User: The target is a DUF5666 domain-containing protein from candidate division NC10: MKLCKPFITLTVTIALIALGKAGPSPAADRDTAATPTEAAQGETAMVRTVVGTVTAVVPESNTLVVAVPTGKTDTLVVGASVTDQTVIKEGRTTKRLADLKVGDRVWMQFERVESGDIARTIVIK

The starting design is a 67-residue minibinder: SLSSEEEIRRFLRSMRPRAKLFRFKFGRKGGNYTVAARDKSDRYYYFYFPPNYPRKTLEAYFRPFLA

A model of the two together, with the target as the first chain:
Amino acid sequence: MKLCKPFITLTVTIALIALGKAGPSPAADRDTAATPTEAAQGETAMVRTVVGTVTAVVPESNTLVVAVPTGKTDTLVVGASVTDQTVIKEGRTTKRLADLKVGDRVWMQFERVESGDIARTIVIK
Amino acid sequence: SLSSEEEIRRFLRSMRPRAKLFRFKFGRKGGNYTVAARDKSDRYYYFYFPPNYPRKTLEAYFRPFLA
Repeated sequence: MKLCKPFITLTVTIALIALGKAGPSPAADRDTAATPTEAAQGETAMVRTVVGTVTAVVPESNTLVVAVPTGKTDTLVVGASVTDQTVIKEGRTTKRLADLKVGDRVWMQFERVESGDIARTIVIK
Repeated sequence: SLSSEEEIRRFLRSMRPRAKLFRFKFGRKGGNYTVAARDKSDRYYYFYFPPNYPRKTLEAYFRPFLA
């Protein structure tokens, strides 16, 4: 069958939000100099922000797990390490990992590094 | 701790009899593993985690989708 199948398929990649709002595209990965490319990979972390619902709190590994809707039928599940440098707050009040509960809605900023995701800021909504 | 793809596949297989997810697909992105799966309503779930997650952490990751 060669129709090459329809493919087509889905052209709808949608994902794209972006039609004009794409955050800062990673175009910077080809910065003007040519040298820092990998340094970025070893030293620079990609910082991401999500809004989702807590699905697990794992004190034994200092991990918070958040389910993030990323499309109409898609969910991303992110586990992030909570460290002494992680700021957790609700309103103006500082909180701790132990204060988070399954079902809480959170805004979470994390760094995605080779060893995993590390939470920088978590705001309980 | 589960640190290899084979160990992670075996772990997920041991959970499948009670899971509401199926059609598992494994992948990698950078130094992390990715696991995609669907539920019976055909929704997609993407799990993204490092290779050295302790077993209890992985259980917590997937537990909400087993019940």

How does it sit on the target?

Model: Its third strand runs alongside a target strand, with binder Y44, Y46 and Y48 making backbone hydrogen bonds along target T73 to V77. Its second helix lies across the neighbouring sheet, placing binder Y61 against target V65, V77, V78 and G79. Nothing here comes from a binding measurement; all structures and outcomes are computed.

User: The first round edits the binder with P50M and F65L. Loop residue P50 rests on target G116, and F65, in the second helix, on target V77. Is binding predicted to drop?

Model: Yes, it is predicted to drop sharply. The variant has no reliable placement on the target, so its contacts are unknown. Losing either the proline's rigidity or the ring's bulk could be responsible.

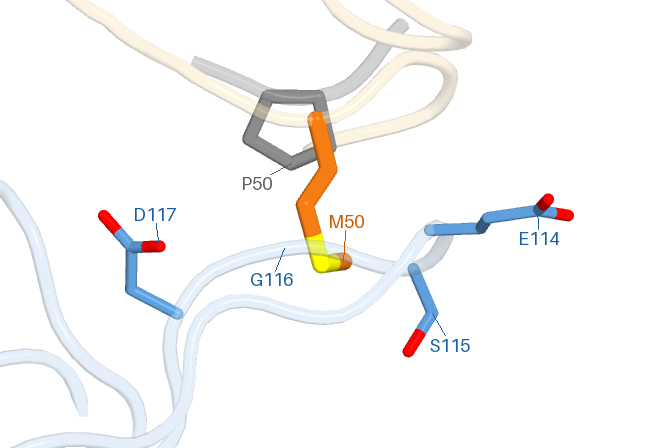
P50M laid onto the earlier design's pose near target E114 to D117, with the old side chain gray, the new one orange and target residues blue. These views use one predicted model apiece and draw its polar contacts as dashes; the text goes by what most predictions agree on, which may be fewer bonds.

User: Take Y48A, K56M and Y61A. Y48 touches target R112, K56 forms a salt bridge with target E60, and Y61 covers the patch around target V77. Upgrade or downgrade?

Model: A large predicted downgrade, again without a trustworthy pose. Removing aromatic bulk and a charge pair together probably strips away too much.

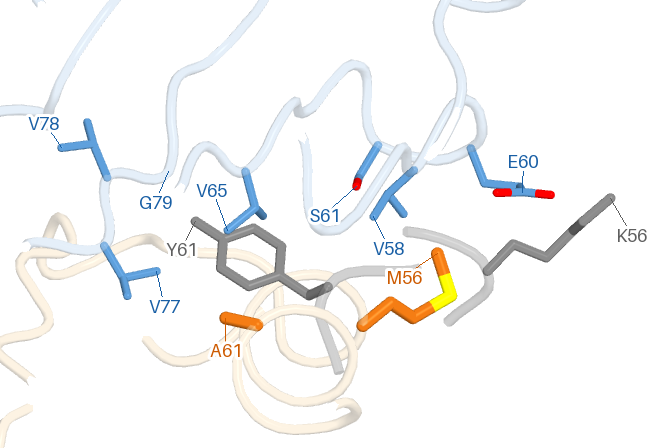
Y61A and K56M, with target E60, V65, V77, V78 and G79.

User: Now Y44N and Y61R. Y44 lies against target D74, and Y61 also hydrogen-bonds to the backbone of target V77 and G79. Stronger binder, weaker binder or no change?

Model: Weaker, by prediction. N44 adds a hydrogen bond to target D74, but R61 covers less of the patch. The binder shifts, losing the hydrogen bonds from its Y48 and Y53 and its K56 salt bridge. A charged side chain may suit those valines poorly, though the edits aren't separated.

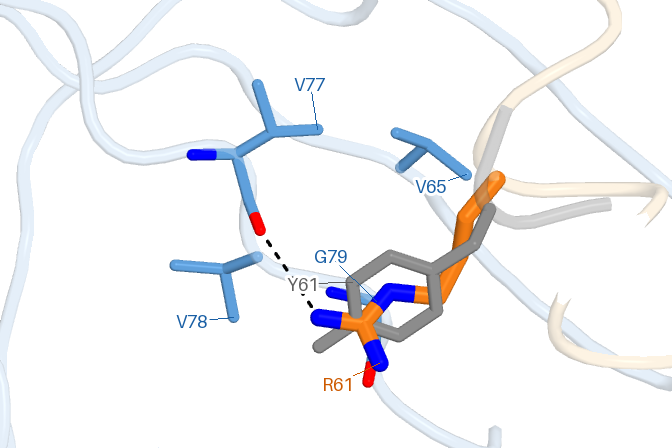
Y61R, with the old binder laid onto the new pose, beside target V65, V77, V78 and G79.

User: Suppose the parent sequence, still the starting design, acquires P50H, K56N and P64D. These positions meet target G116, E60 and T55, respectively. Which way would binding move?

Model: Downward, the prediction says. In a shifted pose, H50 hydrogen-bonds to the backbone of target E114, but N56 loses the salt bridge and D64 only grazes target T55. The losses seem to outweigh the gain.

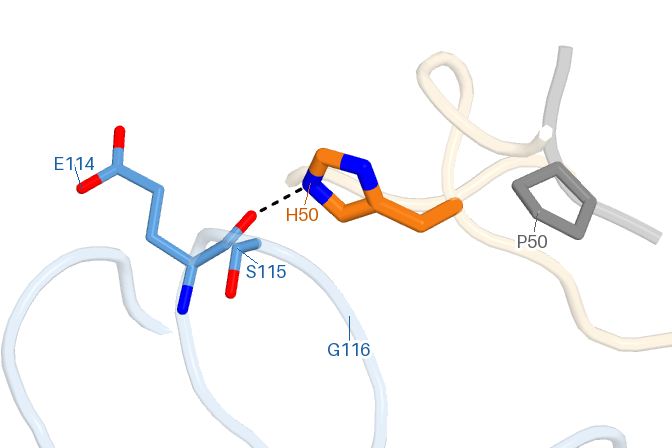
P50H beside target E114, S115 and G116.

User: Assume Y61F alone, removing the hydroxyl from the ring that covers target V65, V77, V78 and G79. Is binding predicted to drop?

Model: No, it's predicted to rise greatly, and this becomes the parent sequence. F61 keeps the whole patch while giving up the hydrogen bonds, and binder F65 gains contact with target T55. Burying a hydroxyl means stripping it of water, and those bonds may not have repaid the cost on this mostly nonpolar surface.

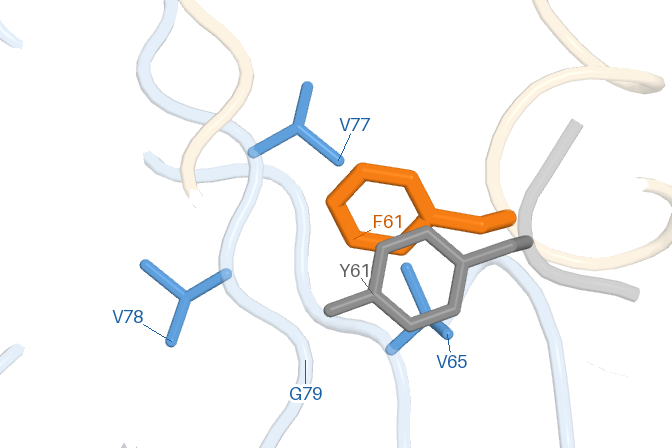
Y61F with target V65, V77, V78 and G79.

User: Next are N32W and A36V, in the second strand. N32 skims target V113 to G116, and A36 has no lasting target contact. Upgrade or downgrade?

Model: A predicted upgrade, and both edits carry forward. W32 lies against target R112 and G116, while V36 stays clear of the target. The pose adjusts, costing binder Y48 its backbone bond to target V77. Tryptophan offers arginine a broad face, and valine favors strands, so either edit could contribute.

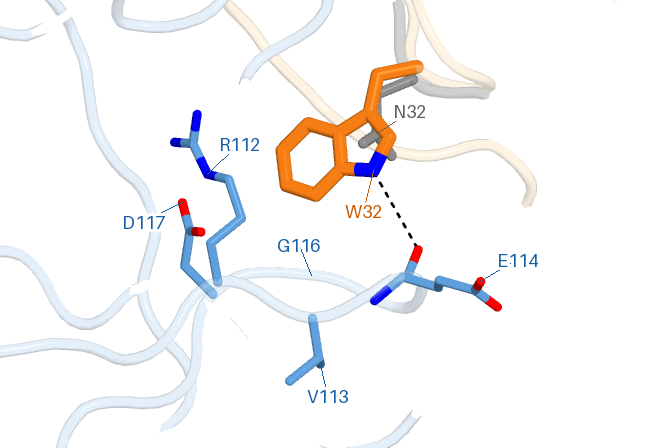
N32W, with the old binder laid onto the new pose, near target R112, G116 and D117.

User: How would you sort K25Y with Y45F: stronger, weaker or unchanged? K25, in the first strand, has no regular target partner, and Y45 touches target T75.

Model: Predicted weaker. The binder moves, but F45 still touches target T75 and Y25 finds no partner. The contacts don't explain the decline.

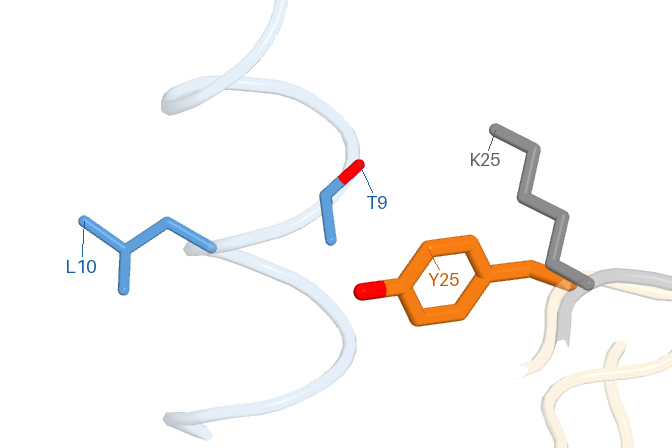
K25Y with target T9 and L10.

User: If the parent sequence acquires K25E and F47L, where does binding go? K25 is off the interface, and F47 sits against target V77.

Model: Steeply downward, as modelled. L47 still reaches target V77 in a shifted pose, and E25 makes no stable contact. Leucine may fill the space less well than a ring, but the charge reversal could also matter.

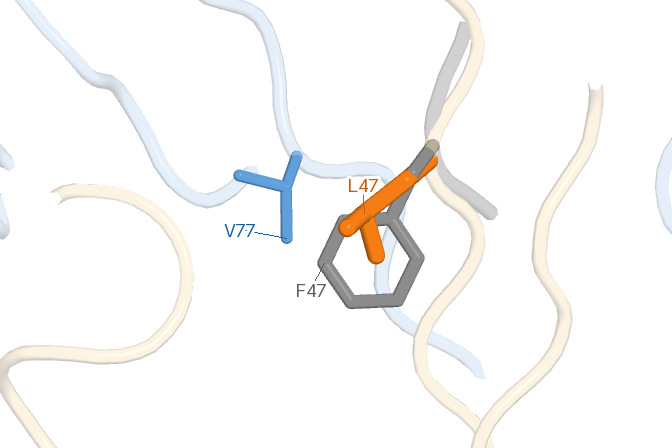
F47L beside target V77.

User: Assume K29V, Y46L and F47I. First-strand K29 stays off the target, Y46 lies against target D74 and L76, and F47 meets target V77. Is binding predicted to drop?

Model: Yes, by a large predicted margin. The pose changes, with L46 keeping its backbone bonds but losing target D74, I47 still meeting V77, and V29 making no steady contact. Losing the ring at 47 is again a suspect, without being isolated.

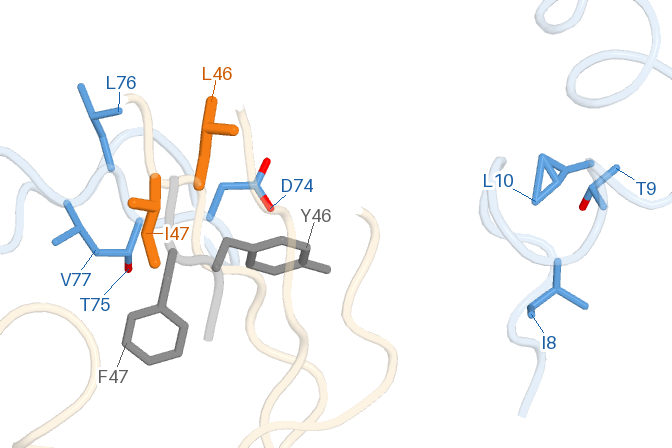
Y46L and F47I with target D74, T75, L76 and V77.

User: Is Y53W with P64Y an upgrade or a downgrade? Loop residue Y53 now only brushes target G79, and P64 rests on target T55.

Model: A predicted downgrade. W53 settles against target G79, Y64 reaches target V102 as well as T55, and binder F65 touches target V77. The added contacts don't account for the result, though the accompanying shift suggests the larger rings may be awkward to fit.

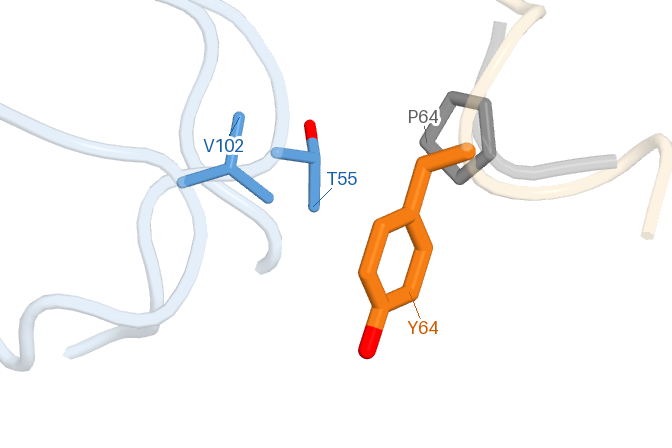
P64Y with target T55 and V102.

User: Which bin takes Y46P: stronger, weaker or unchanged? The backbone of Y46 hydrogen-bonds to target T75 and V77.

Model: Much weaker, in the prediction. The binder shifts, and P46 keeps the bond to target V77 but loses the one to T75. Proline has no backbone NH to donate and fits strands poorly, so it probably disrupts the pairing.

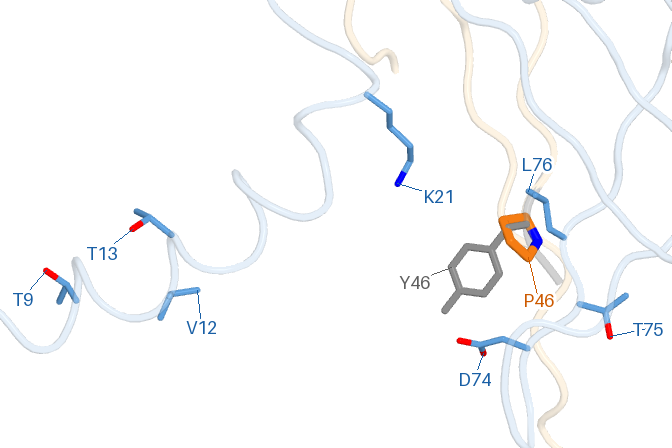
Y46P with target D74, T75 and L76.

User: Suppose the parent sequence acquires W32D, replacing the ring against target R112 and G116. Which direction does binding take?

Model: The predicted direction is down. D32 forms a salt bridge with target R112, but loses G116 as the pose moves. An exposed charge pair apparently cannot replace tryptophan's broad contact here.

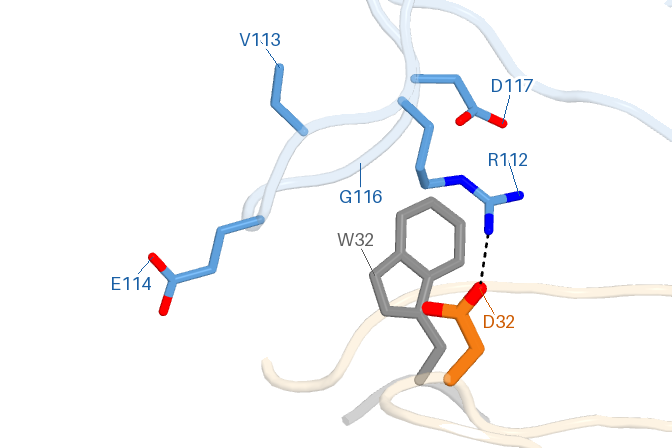
W32D near target R112, G116 and D117.

User: Assume R43F, early in the third strand, where R43 makes only slight contact with target T73. Is binding predicted to drop?

Model: Yes, it's predicted to fall a long way. F43 makes fuller contact with target T73, and the binder shifts. That contact doesn't explain the loss; arginine's charge or affinity for water may matter at this edge.

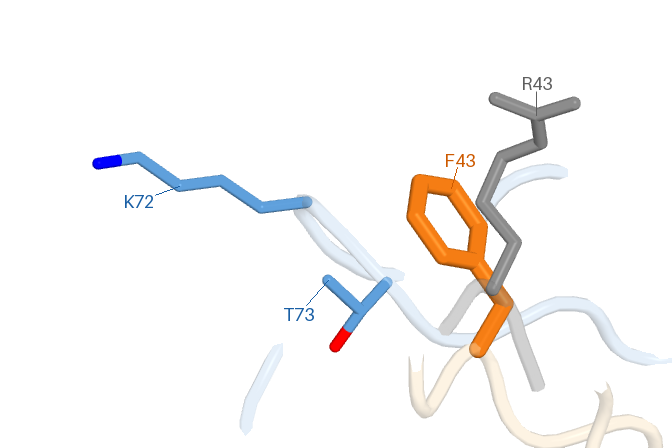
R43F beside target K72 and T73.

User: Upgrade or downgrade for K25R, K29Y and P50I? Neither lysine holds onto the target, while P50 now touches target S115 and G116.

Model: A large computed downgrade. In an altered pose, I50 keeps the same partners, Y29 grazes target A33, and R25 has no partner. The contacts reveal little, but every variant replacing P50 has lost ground, so proline may help shape that loop.

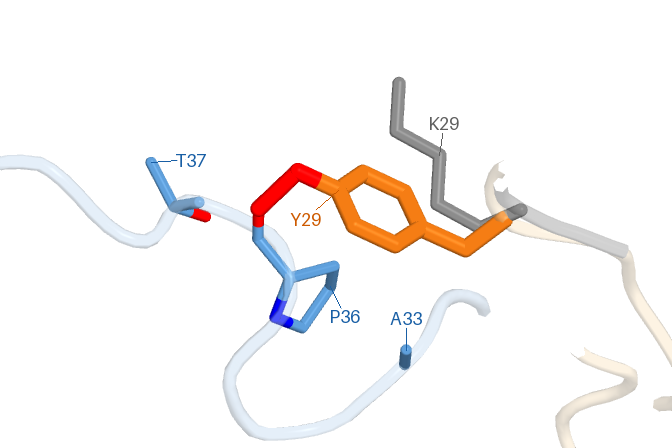
K29Y, with the old binder laid onto the new pose, near target A33, P36 and T37.

User: Sort Y44S, F47Y and Y48E as stronger, weaker or unchanged. Y44 bonds through its backbone to target T73 and T75, F47 meets target V77, and Y48 now just brushes V77.

Model: Predicted to be much weaker. S44 keeps the backbone bonds, Y47 still meets target V77, and E48 forms a salt bridge with target R112. However, the pose shifts and binder F61 loses V77, which may be the costly change.

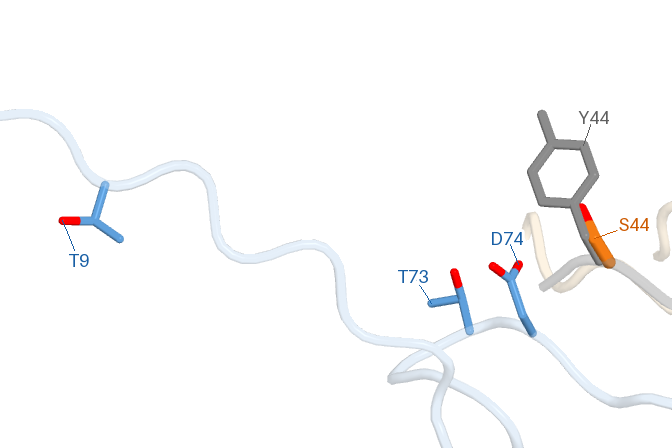
Y44S with target T9, T73 and D74.

User: What if the parent sequence acquires R43T, T57Y and R63K? R43 grazes target T73. In the second helix, T57 hydrogen-bonds to target S61 and touches target T63, while R63 skims target A56 and V57. Which way does binding move?

Model: Far downward, according to the prediction. T43 stays marginal, K63 loses contact, and Y57 touches target S61 without the hydrogen bond. The binder shifts and its F61 leaves target V65 and V77. Bulky Y57 may push the helix away, although losing R43 was already costly in an earlier round.

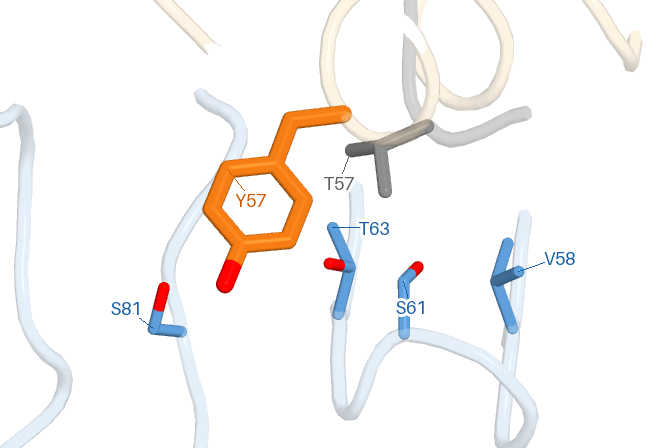
T57Y with target V58, S61, T63 and S81.

User: Assume Y44S, Y48E and T57V. Y44 pairs with the target strand, Y48 brushes target V77, and T57 meets target S61 and T63. Is binding predicted to drop?

Model: No, it's predicted to rise, and all three edits enter the parent sequence. S44 keeps the pairing, E48 touches target L76 and bridges to R112, and V57 keeps target T63 without the S61 bond. As the pose adjusts, binder W32 gains target D117 and binder F61 regains target V78.

The earlier variant with Y44S and Y48E carried F47Y instead of T57V. The contrast suggests that a hydroxyl at 47 hurts, that valine at 57 helps, or both.

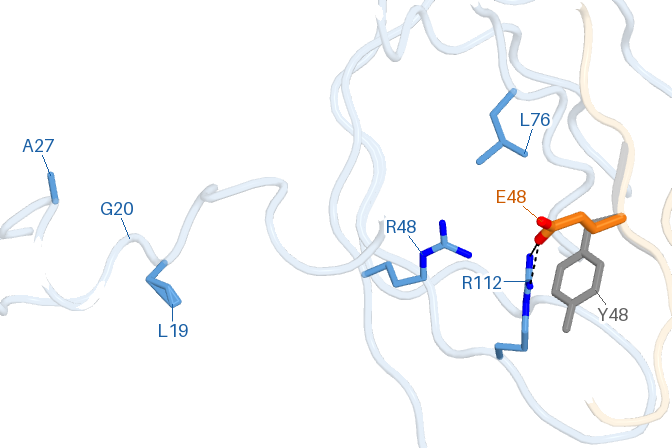
Y48E with target L76 and R112 among the surrounding residues.

User: Are D42G and Y46K an upgrade or a downgrade? Third-strand D42 has no steady target partner, and Y46 lies against target D74 and L76.

Model: Neither; the prediction is a sideways move, so the parent sequence stays. G42 remains off the target. K46 loses contact with target D74, but keeps L76 and the backbone bonds to T75 and V77.

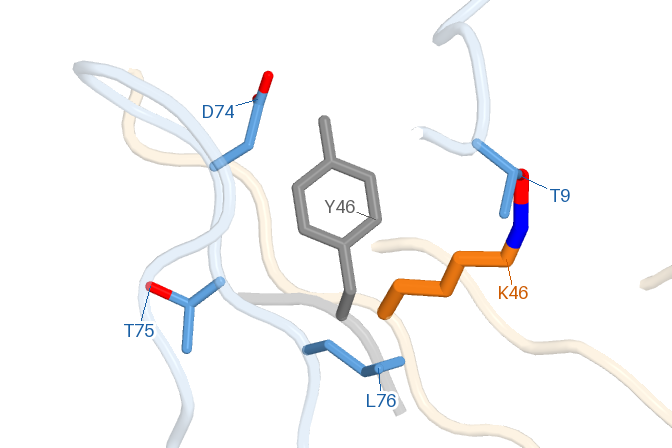
Y46K with target T9, D74, T75 and L76.

User: And Y46K alone, replacing that same ring against target D74 and L76: stronger, weaker or unchanged?

Model: No real change is predicted, and it isn't carried forward. K46 makes the same contacts as in the previous round, so D42G apparently matters little. Lysine preserves the backbone pairing and its long chain still reaches target L76, which suggests that the ring is dispensable.

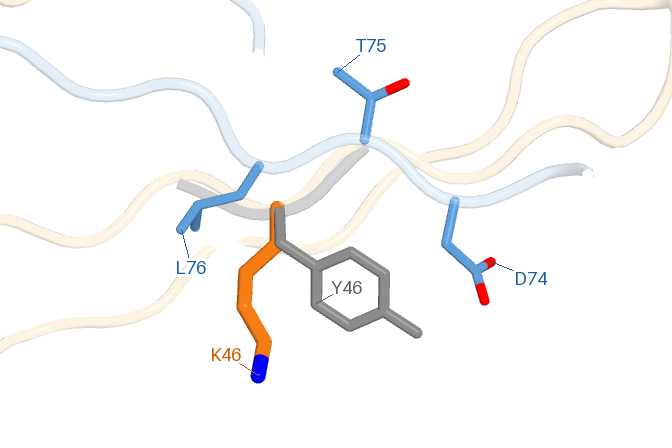
Y46K with target D74, T75 and L76.

User: Which design comes out best overall?

Model: The one carrying N32W, A36V, Y44S, Y48E, T57V and Y61F. It has a confidently modelled interface and is predicted to bind far better than the start: SLSSEEEIRRFLRSMRPRAKLFRFKFGRKGGWYTVVARDKSDRSYYFEFPPNYPRKVLEAFFRPFLA

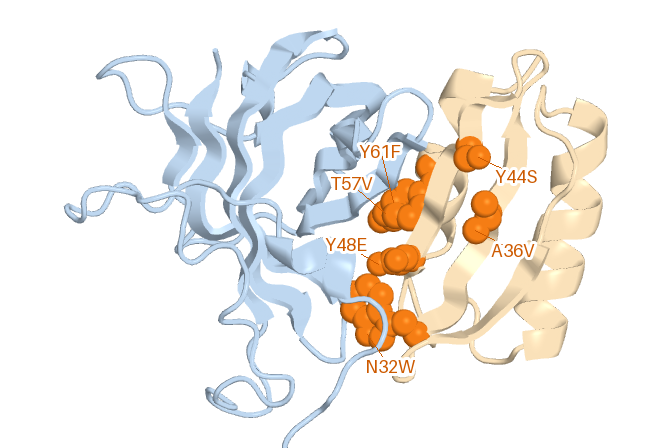
The final complex, with the target pale blue, the binder pale orange and side chains that differ from the start as orange spheres.

User: What does this target want from a binder?

Model: The predictions favor a strand that pairs with target T73 to V77 through binder positions 44 and 46. The backbone seems to matter most there, since serine fits at 44 and lysine at 46, whereas proline at 46 should be avoided.

They also favor nonpolar cover for the sheet. Phenylalanine at binder 61, over target V65, V77, V78 and G79, is the clearest single gain. The best design also has phenylalanine at 47 against target V77 and compact valine at 57 against target T63, though neither is tested alone. Around target R112, tryptophan beats aspartate at binder 32, while glutamate at 48 supplies a salt bridge as part of a favorable combination.

Finally, the predictions favor keeping binder R43 over an aromatic replacement and, less certainly, keeping P50 and P64. Avoid adding bulk or polar groups just to gain contacts, especially where the variant draws F61 off its patch.